Fitting a nanobody to a helix of DNA polymerase III subunit beta

A glutamine projects from a helix near the start of the target chain, offering an amide that can both donate and accept hydrogen bonds. The target is DNA polymerase III subunit beta from Candidatus Viridilinea mediisalina, possibly a single domain of it, and the binder is a nanobody. Every structure and outcome described here is computed, and none comes from a binding measurement.

Target sequence: MATKPSLETIILRLQQLMPEIISEYSVKKIFVFGSYARHEQRDDSDLDLLVTFYTKPGLLKYIALEQYLSDMLGIPVDLVMESALRPEVATHVYADLIHV

Starting nanobody: QVQLQESGGGLVAAGGSLRLSCAASGNLSEFVLLGWYRQAPGKERELVASIIPDAPPLYADSVKGRFTISRDNAKNTVYLAMASLKPEDTAVYYCAAGRSPYYYPPYDPEKLYDYWGQGTQVTVSS

Folding the sequences together gives this model.
């Protein structure tokens, strides 16, 4: 029996949360990437989310958003800003994206 | 094709408990999103609780610690256990179920649900 939500259910929960995420954190877009997007996740896998903002948050608010998403999904979230992607990994990340 | 029917509502004194049930005519295992909403007179319908498989339930702040949502796939039923009821919990409670998410900005969480029940009245007296 799986102990972690599927990609489909993760997307569903994120869509439920989007109005609050947009209004409280100025989020513009969220994408799933990495092992969850490739259906290769393991029980110890973090959920990789790529995010963009209308207004970049301060560090404390960014950390709060990451923790909020982790709590609401029941899995550790690794929240990555698109602007923070290094060029050498960006192409690989963009190949996997699933838009929320 | 799926029908949802709520039951278990009624009149209860403040501080009391109720357990709402939502029986589905179809197979609940087809649904990844299950939830309870409520609407008080003159107010907009609001989320009370929702569940997805293998993740923590989502609760409205006003009911955290007092209400518990659960599902029993063998009985094809969703439950809402309500404890420490307050007069402000008075509302019609609706069960809702959704199959699969799709992107549709601007986001409206109620549109994630494909089916809605008819509602059951809960009245909490002081």
């Amino acid at each position: 029996m799986a102990t972690k939500p599927s990609l489909e259910t993760i997307i569903l929960r994120l869509q439920q949360l989007m109005p609050e995420i947009i209004s409280e954190y100025s989020v513009k877009k969220i994408f799933v990437f990495g092992s969850y997007a490739r259906h290769e996740q393991r029980d110890d896998s973090d959920l990789d989310l790529l995010v963009t903002f209308y207004t970049k948050p301060g560090l404390l608010k960014y950390i709060a958003l990451e923790q909020y998403l982790s709590d609401m999904l029941g899995i550790p979230v690794d929240l990555v800003m698109e602007s923070a992607l290094r060029p050498e990994v960006a192409t690989h990340v963009y190949a996997d994206l699933i838009h929320v | 094709q799926v029908q949802l029917q709520e039951s278990g509502g009624g009149l209860v004194a403040a501080g009391g408990s109720l357990r709402l049930s939502c029986a589905a005519s179809g197979n609940l295992s087809e649904f990844v999103l299950l939830g309870w909403y409520r609407q008080a007179p003159g107010k907009e319908r609001e989320l009370v609780a929702s569940i997805i498989p293998d993740a923590p339930p989502l609760y409205a702040d006003s009911v955290k610690g007092r209400f518990t949502i659960s599902r029993d796939n063998a009985k094809n039923t969703v439950y809402l256990a309500m404890a420490s009821l307050k007069p402000e919990d008075t509302a019609v409670y609706y069960c809702a179920a959704g199959r699969s998410p799709y992107y549709y900005p601007p986001y409206d969480p109620e549109k994630l649900y494909d089916y809605w029940g008819q509602g059951t009245q809960v009245t909490v007296s002081s």

Residues are numbered sequentially along each chain, without an antibody numbering scheme. The glutamine is target Gln16, and in the starting model it forms hydrogen bonds with binder Ser50 and Tyr113. Of the nanobody's three binding loops, CDR1 touches target Leu12, CDR2 lies against target Thr9, Arg13 and Leu17, and CDR3 reaches from target Glu8 to Ile22 and Val100. Each design makes one substitution in the parent, the best design so far, and is compared with it.

The first design changes binder Tyr107 to Thr. This CDR3 tyrosine rests on target Met18, Pro19, Ile22 and Val100 and forms a hydrogen bond with the Val100 backbone. The substitution is predicted to weaken binding. No reliable pose emerges, but threonine is probably too short to cover this nonpolar patch and reach the backbone beyond it.

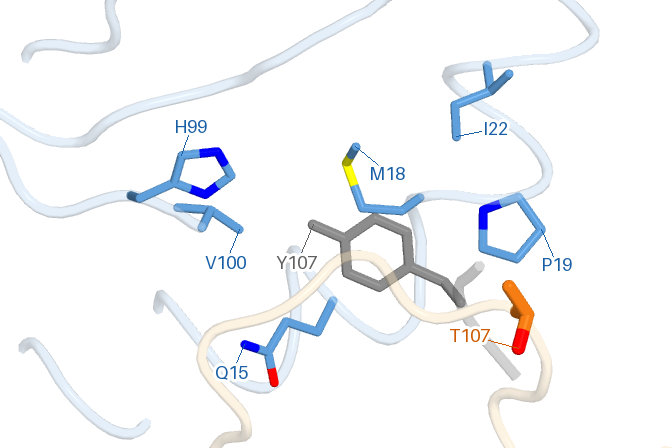
Binder Tyr107 to Thr, with the old side chain in gray, the new one in orange, and target residues including Met18, Pro19, Ile22 and Val100 in blue. The close-ups each come from a single predicted structure, whose polar contacts are dashed; some don't hold up in repeat predictions, and the text doesn't count them.

In CDR2, binder Leu58 lies against target Gln16 and Leu17. Changing Leu58 to Val gives a design that scores below the parent. Its placement on the target is uncertain. Valine is shorter and branches closer to the backbone, so it may fail to reach the surface that leucine covers.

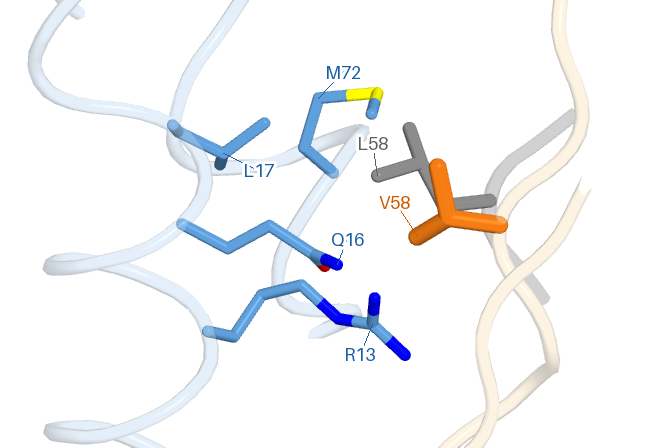
Binder Leu58 to Val, beside target Arg13, Gln16, Leu17 and Met72.

Binder Tyr107 to His puts a different ring where tyrosine meets the patch around target Met18 and Val100. Predicted affinity is lower, and the model does not settle on a bound arrangement. Histidine is smaller and more polar than tyrosine, which suggests that an aromatic ring alone is not enough here.

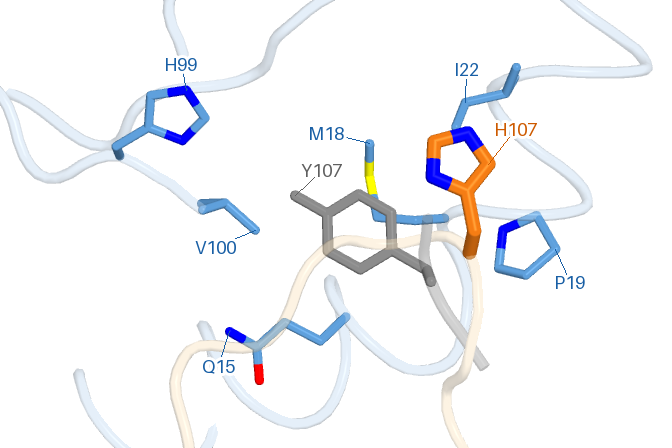
Binder Tyr107 to His, with target Met18, Pro19, Ile22 and Val100.

Binder Leu58 to Ile keeps the volume of the side chain that touches target Gln16 and Leu17 but moves its branch point. This design comes out behind in the prediction, with no dependable pose. Since the two residues are isomers, the likely issue is shape: isoleucine, like valine, branches at the beta carbon.

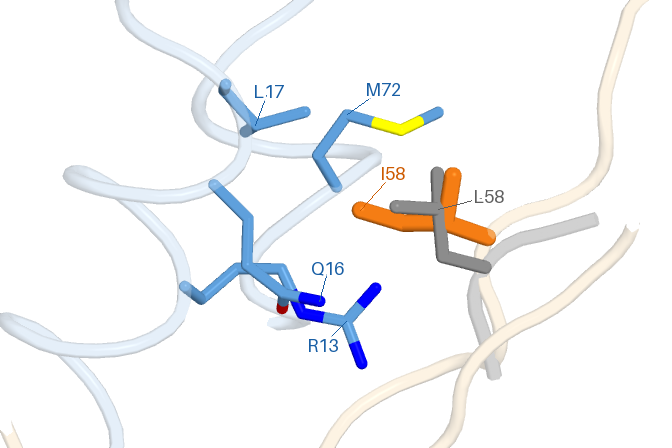
Binder Leu58 to Ile, beside target Arg13, Gln16, Leu17 and Met72.

The reverse exchange, binder Ile52 to Leu, alters a CDR2 residue that sits on target Thr9 and Arg13. The result is a large predicted gain, and this design becomes the parent. Leu52 keeps both partners and adds target Leu12, although binder Leu33 loses touch with target Gln16. Moving the branch outward probably lets the methyl groups fit more closely against the helix. Leucine and isoleucine are easily treated as equivalent, but a closely packed surface can distinguish them.

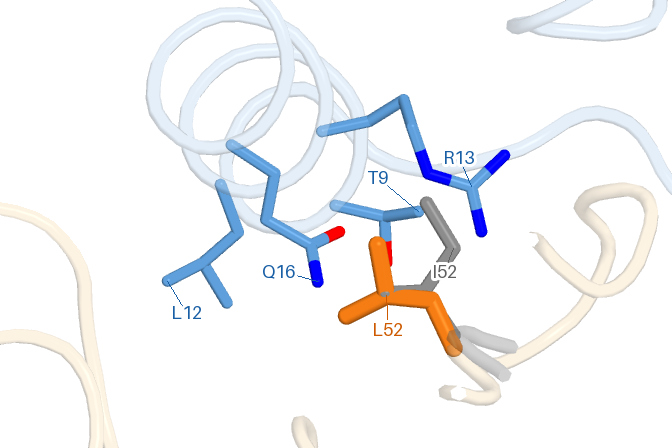
Binder Ile52 to Leu, with target Thr9, Leu12, Arg13 and Gln16.

Binder Leu112, in CDR3, is in contact with target Gln15 and Gln16. With Leu112 to Gln, the design scores far below the parent. Yet the new glutamine forms hydrogen bonds with target Gln15 and the backbone of target Leu12, and binder Leu58 gains contact with target Arg13. An amide must shed water to enter an interface, and these bonds may not repay that cost along with the lost leucine packing.

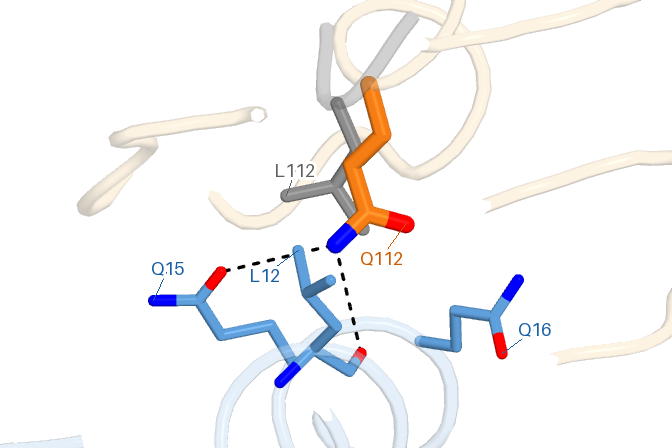
Binder Leu112 to Gln, with target Leu12, Gln15 and Gln16.

Binder Ala55 to His enlarges a CDR2 residue that only grazes target Thr9, Arg13 and Leu73. A large predicted loss follows. There is no trustworthy pose to inspect, but a rigid, polar ring may be a poor match for the space beside the alanine.

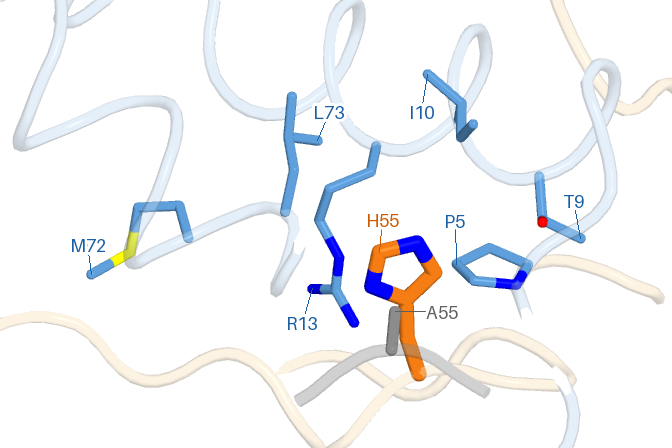
Binder Ala55 to His, near target Pro5, Thr9, Arg13 and Leu73.

Binder Tyr102 to Ser removes a ring from CDR3, at a position that in the parent merely brushes target Gln15. The substitution is predicted to strengthen binding and is carried forward with Leu52. The serine itself has no lasting contact with the target. Elsewhere, binder Tyr104 settles on target Ile11 and Leu12 and binder Leu58 meets target Arg13, while binder Leu112 leaves target Gln16. The benefit seems indirect, perhaps because the loop can rearrange once the ring is gone.

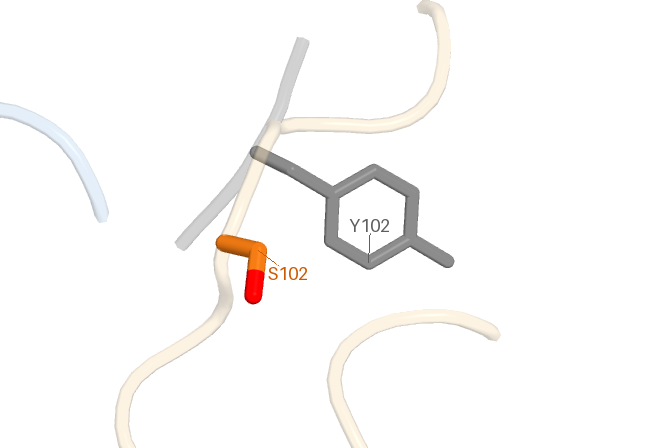
Binder Tyr102 to Ser, with the old binder laid onto the new pose and no target residue near enough to draw.

Binder Leu58 now touches target Arg13, Gln16 and Leu17, and the next design changes Leu58 to Tyr. It comes out behind in the prediction. The ring keeps target Leu17 and reaches Met72 but gives up Arg13 and Gln16, while binder Tyr107 gains a backbone hydrogen bond to target Gln15. Taken with valine and isoleucine, this suggests that leucine has the particular length and shape to fit along the helix.

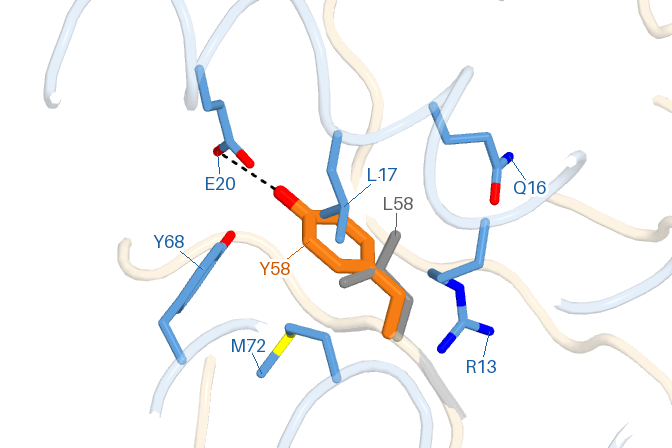
Binder Leu58 to Tyr, among target Arg13, Gln16, Leu17, Glu20, Tyr68 and Met72.

Binder Ser50 to Tyr replaces the small CDR2 residue that forms a hydrogen bond with target Gln16. Predicted affinity is much lower, and the complex cannot be modelled with confidence. Both residues carry a hydroxyl, but tyrosine holds it much farther from the backbone, so it probably breaks the bond and crowds the glutamine.

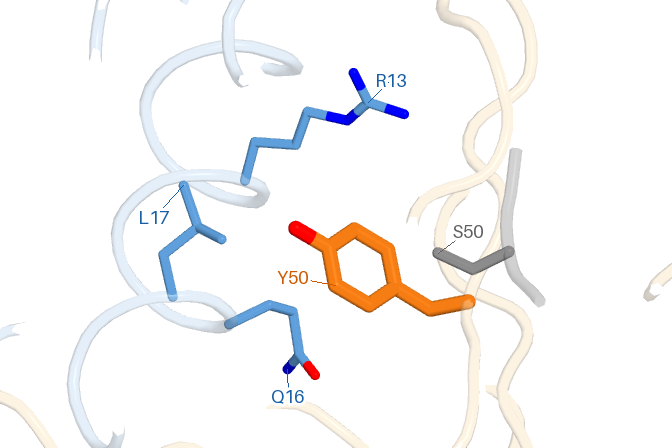
Binder Ser50 to Tyr, with target Arg13, Gln16 and Leu17.

Binder Ala55 to Tyr revisits the methyl group on the fringe of target Thr9, Arg13 and Leu73. The design scores below the parent. Tyrosine lies against all of these and target Pro5, and forms a hydrogen bond with the Leu73 backbone. Its neighbours give way, however: binder Pro53 loses a backbone hydrogen bond to target Thr9, binder Asp54 leaves target Thr3, and binder Pro56 leaves target Leu73. Despite some new contacts in the other loops, the ring may cost more by displacing CDR2 than it contributes.

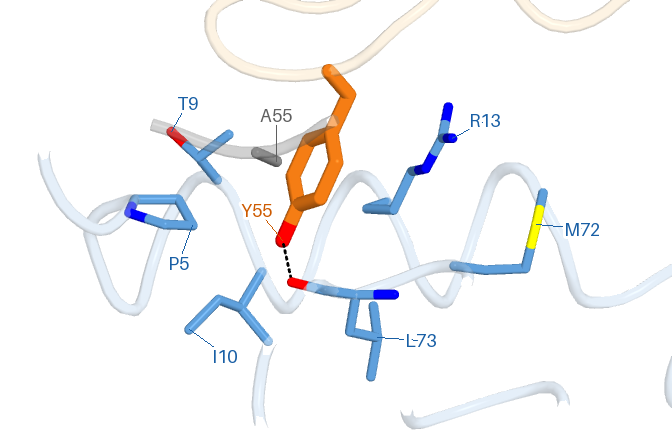
Binder Ala55 to Tyr, near target Pro5, Thr9, Arg13 and Leu73.

Binder Tyr113 to Ser shortens the CDR3 residue that forms a hydrogen bond with target Gln16. This is predicted to weaken binding greatly, and the pose is left in doubt. Serine presumably cannot span the distance to the amide. Read alongside binder position 50, the result suggests that a hydroxyl is useful only on a side chain of suitable length.

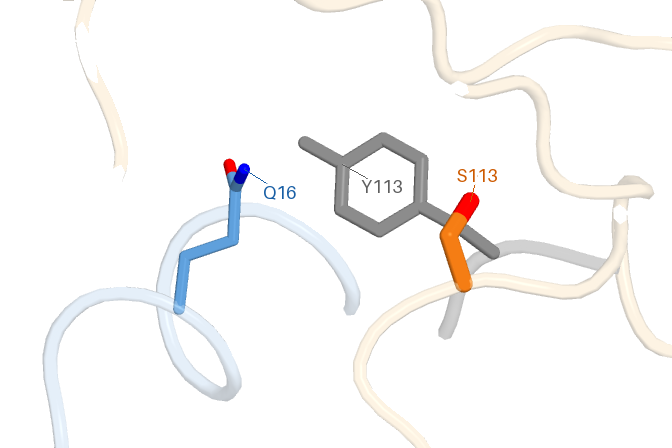
Binder Tyr113 to Ser beside target Gln16, with the variant laid onto the earlier design's pose.

Binder Tyr107 to Arg puts a long, charged side chain in place of the ring, which now covers target Gln15, Met18, Pro19, Ile22 and Val100 and still bonds to the Val100 backbone. The outcome is a predicted loss. Arginine only skims target Pro19, and contacts shift elsewhere, with binder Ser100 losing its hydrogen bond to target Glu8. Like threonine and histidine, arginine seems unable to supply both a broad nonpolar face and a well-placed hydrogen bond.

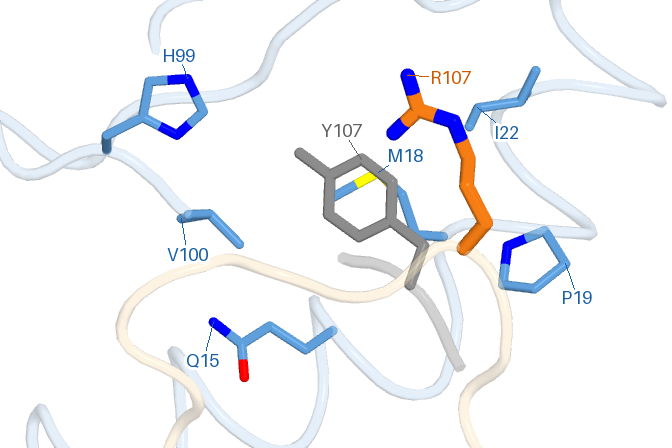
Binder Tyr107 to Arg, with target Gln15, Met18, Pro19, Ile22 and Val100.

In CDR1, binder Val32 touches target Leu12. Changing Val32 to Arg leaves predicted affinity about the same, so the parent is retained. Arginine keeps the Leu12 contact, lies along target Glu8 and Thr9, and forms a salt bridge with Glu8 and a hydrogen bond with target Ser6. Among other shifts, the hydrogen bonds from binder Ser100 to target Glu8 and from binder Pro53 to target Thr9 disappear. The new interactions may simply replace old ones of similar worth.

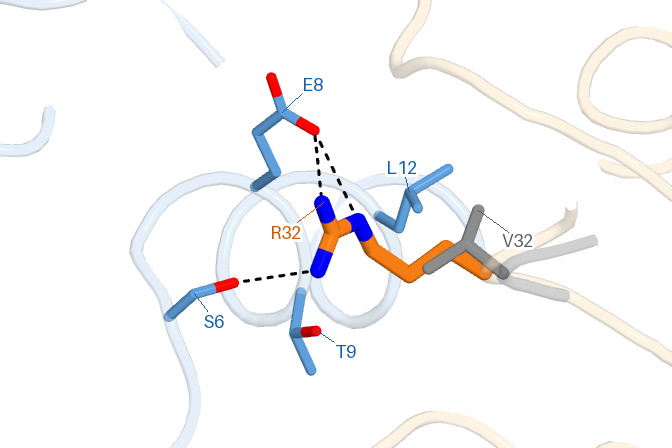
Binder Val32 to Arg, with target Ser6, Glu8, Thr9 and Leu12.

Binder Ala55 to Val adds two methyl groups to the residue that lightly touches target Thr9, Arg13 and Leu73. This design comes out ahead in the prediction and becomes the parent. Valine nestles against target Pro5, Thr9 and Leu73. Binder Asp54 gains contact with target Pro5 and binder Leu112 returns to target Gln16, although binder Pro53 loses its bond to target Thr9 and binder Tyr104 leaves target Ile11 and Leu12. A compact nonpolar group appears to fill a hollow that alanine leaves open and that neither ring suits.

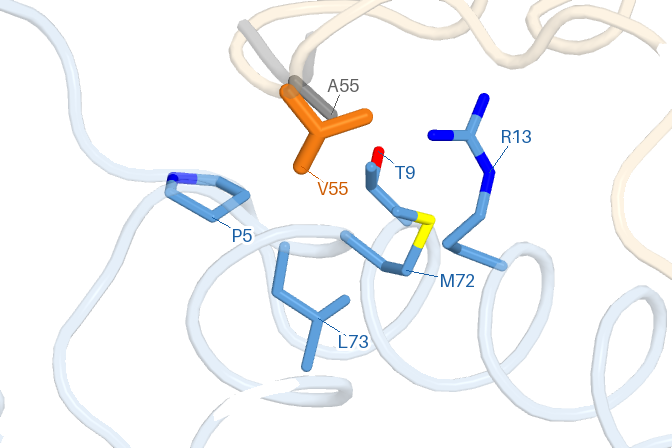
Binder Ala55 to Val, near target Pro5, Thr9, Arg13, Met72 and Leu73.

Binder Tyr103 to Glu introduces a charge into CDR3. The tyrosine lies on target His99 and Val100 in the starting model but has no consistent partner in the current parent. The design scores level with the parent and is not kept. Glutamate finds no regular partner either, which probably explains why so marked a chemical change matters so little.

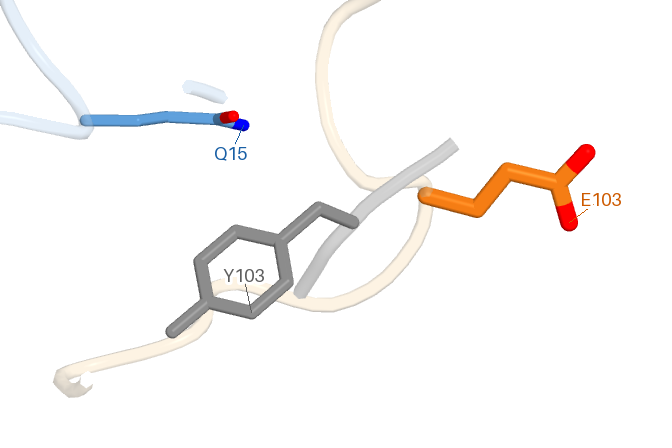
Binder Tyr103 to Glu, with target Gln15.

Binder Ser102 to Leu adds nonpolar bulk where serine makes no persistent contact. Predicted binding is essentially unchanged, and serine stays. Leu102 has a backbone hydrogen bond to target Gln15 but no side-chain packing. The earlier gain at this position may therefore owe more to removing tyrosine than to any special property of serine.

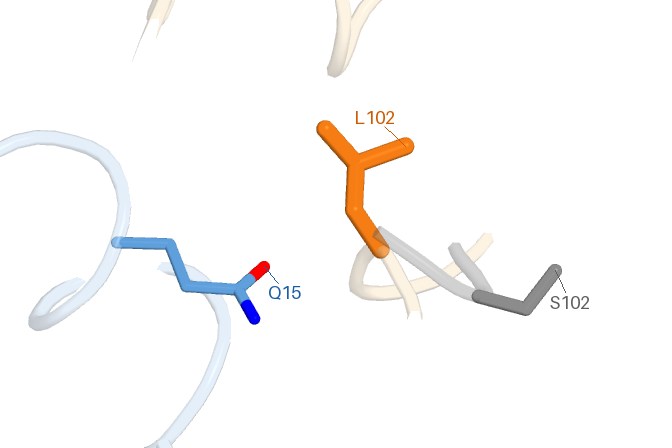
Binder Ser102 to Leu, with target Gln15.

The best design overall combines Ile52 to Leu, Tyr102 to Ser and Ala55 to Val. It scores far above the starting nanobody, and its interface is modelled with confidence.

Final nanobody: QVQLQESGGGLVAAGGSLRLSCAASGNLSEFVLLGWYRQAPGKERELVASILPDVPPLYADSVKGRFTISRDNAKNTVYLAMASLKPEDTAVYYCAAGRSPSYYPPYDPEKLYDYWGQGTQVTVSS

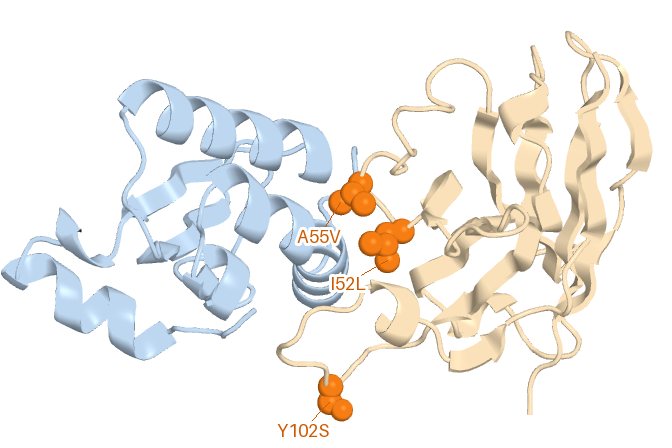
The whole final complex, with the target in pale blue, the binder in pale orange, and the substituted binder side chains Leu52, Val55 and Ser102 as orange spheres.

The predictions favor a binder that meets target Gln16 with hydrogen bonds from a short Ser50 and a long Tyr113, and flanks it with leucines at binder positions 58 and 112. On one side of this centre, they favor leucine at binder position 52, against target Thr9, Leu12 and Arg13, and a compact valine at binder position 55, between target Pro5 and Leu73. On the other, they favor tyrosine at binder position 107, covering the patch around target Met18 and Ile22 and bonding to the Val100 backbone.

Binder positions 32 and 103 tolerate the charged residues tried, and position 102 does as well with leucine as with serine, which is preferred to tyrosine. The choices to avoid in the binder are rings at 50 and 55, beta branching at 52 and 58, tyrosine at 58, a short side chain at 113, smaller or charged residues at 107, and an amide at 112. On this surface, the predictions reward a close fit in shape more consistently than added hydrogen bonds or a salt bridge.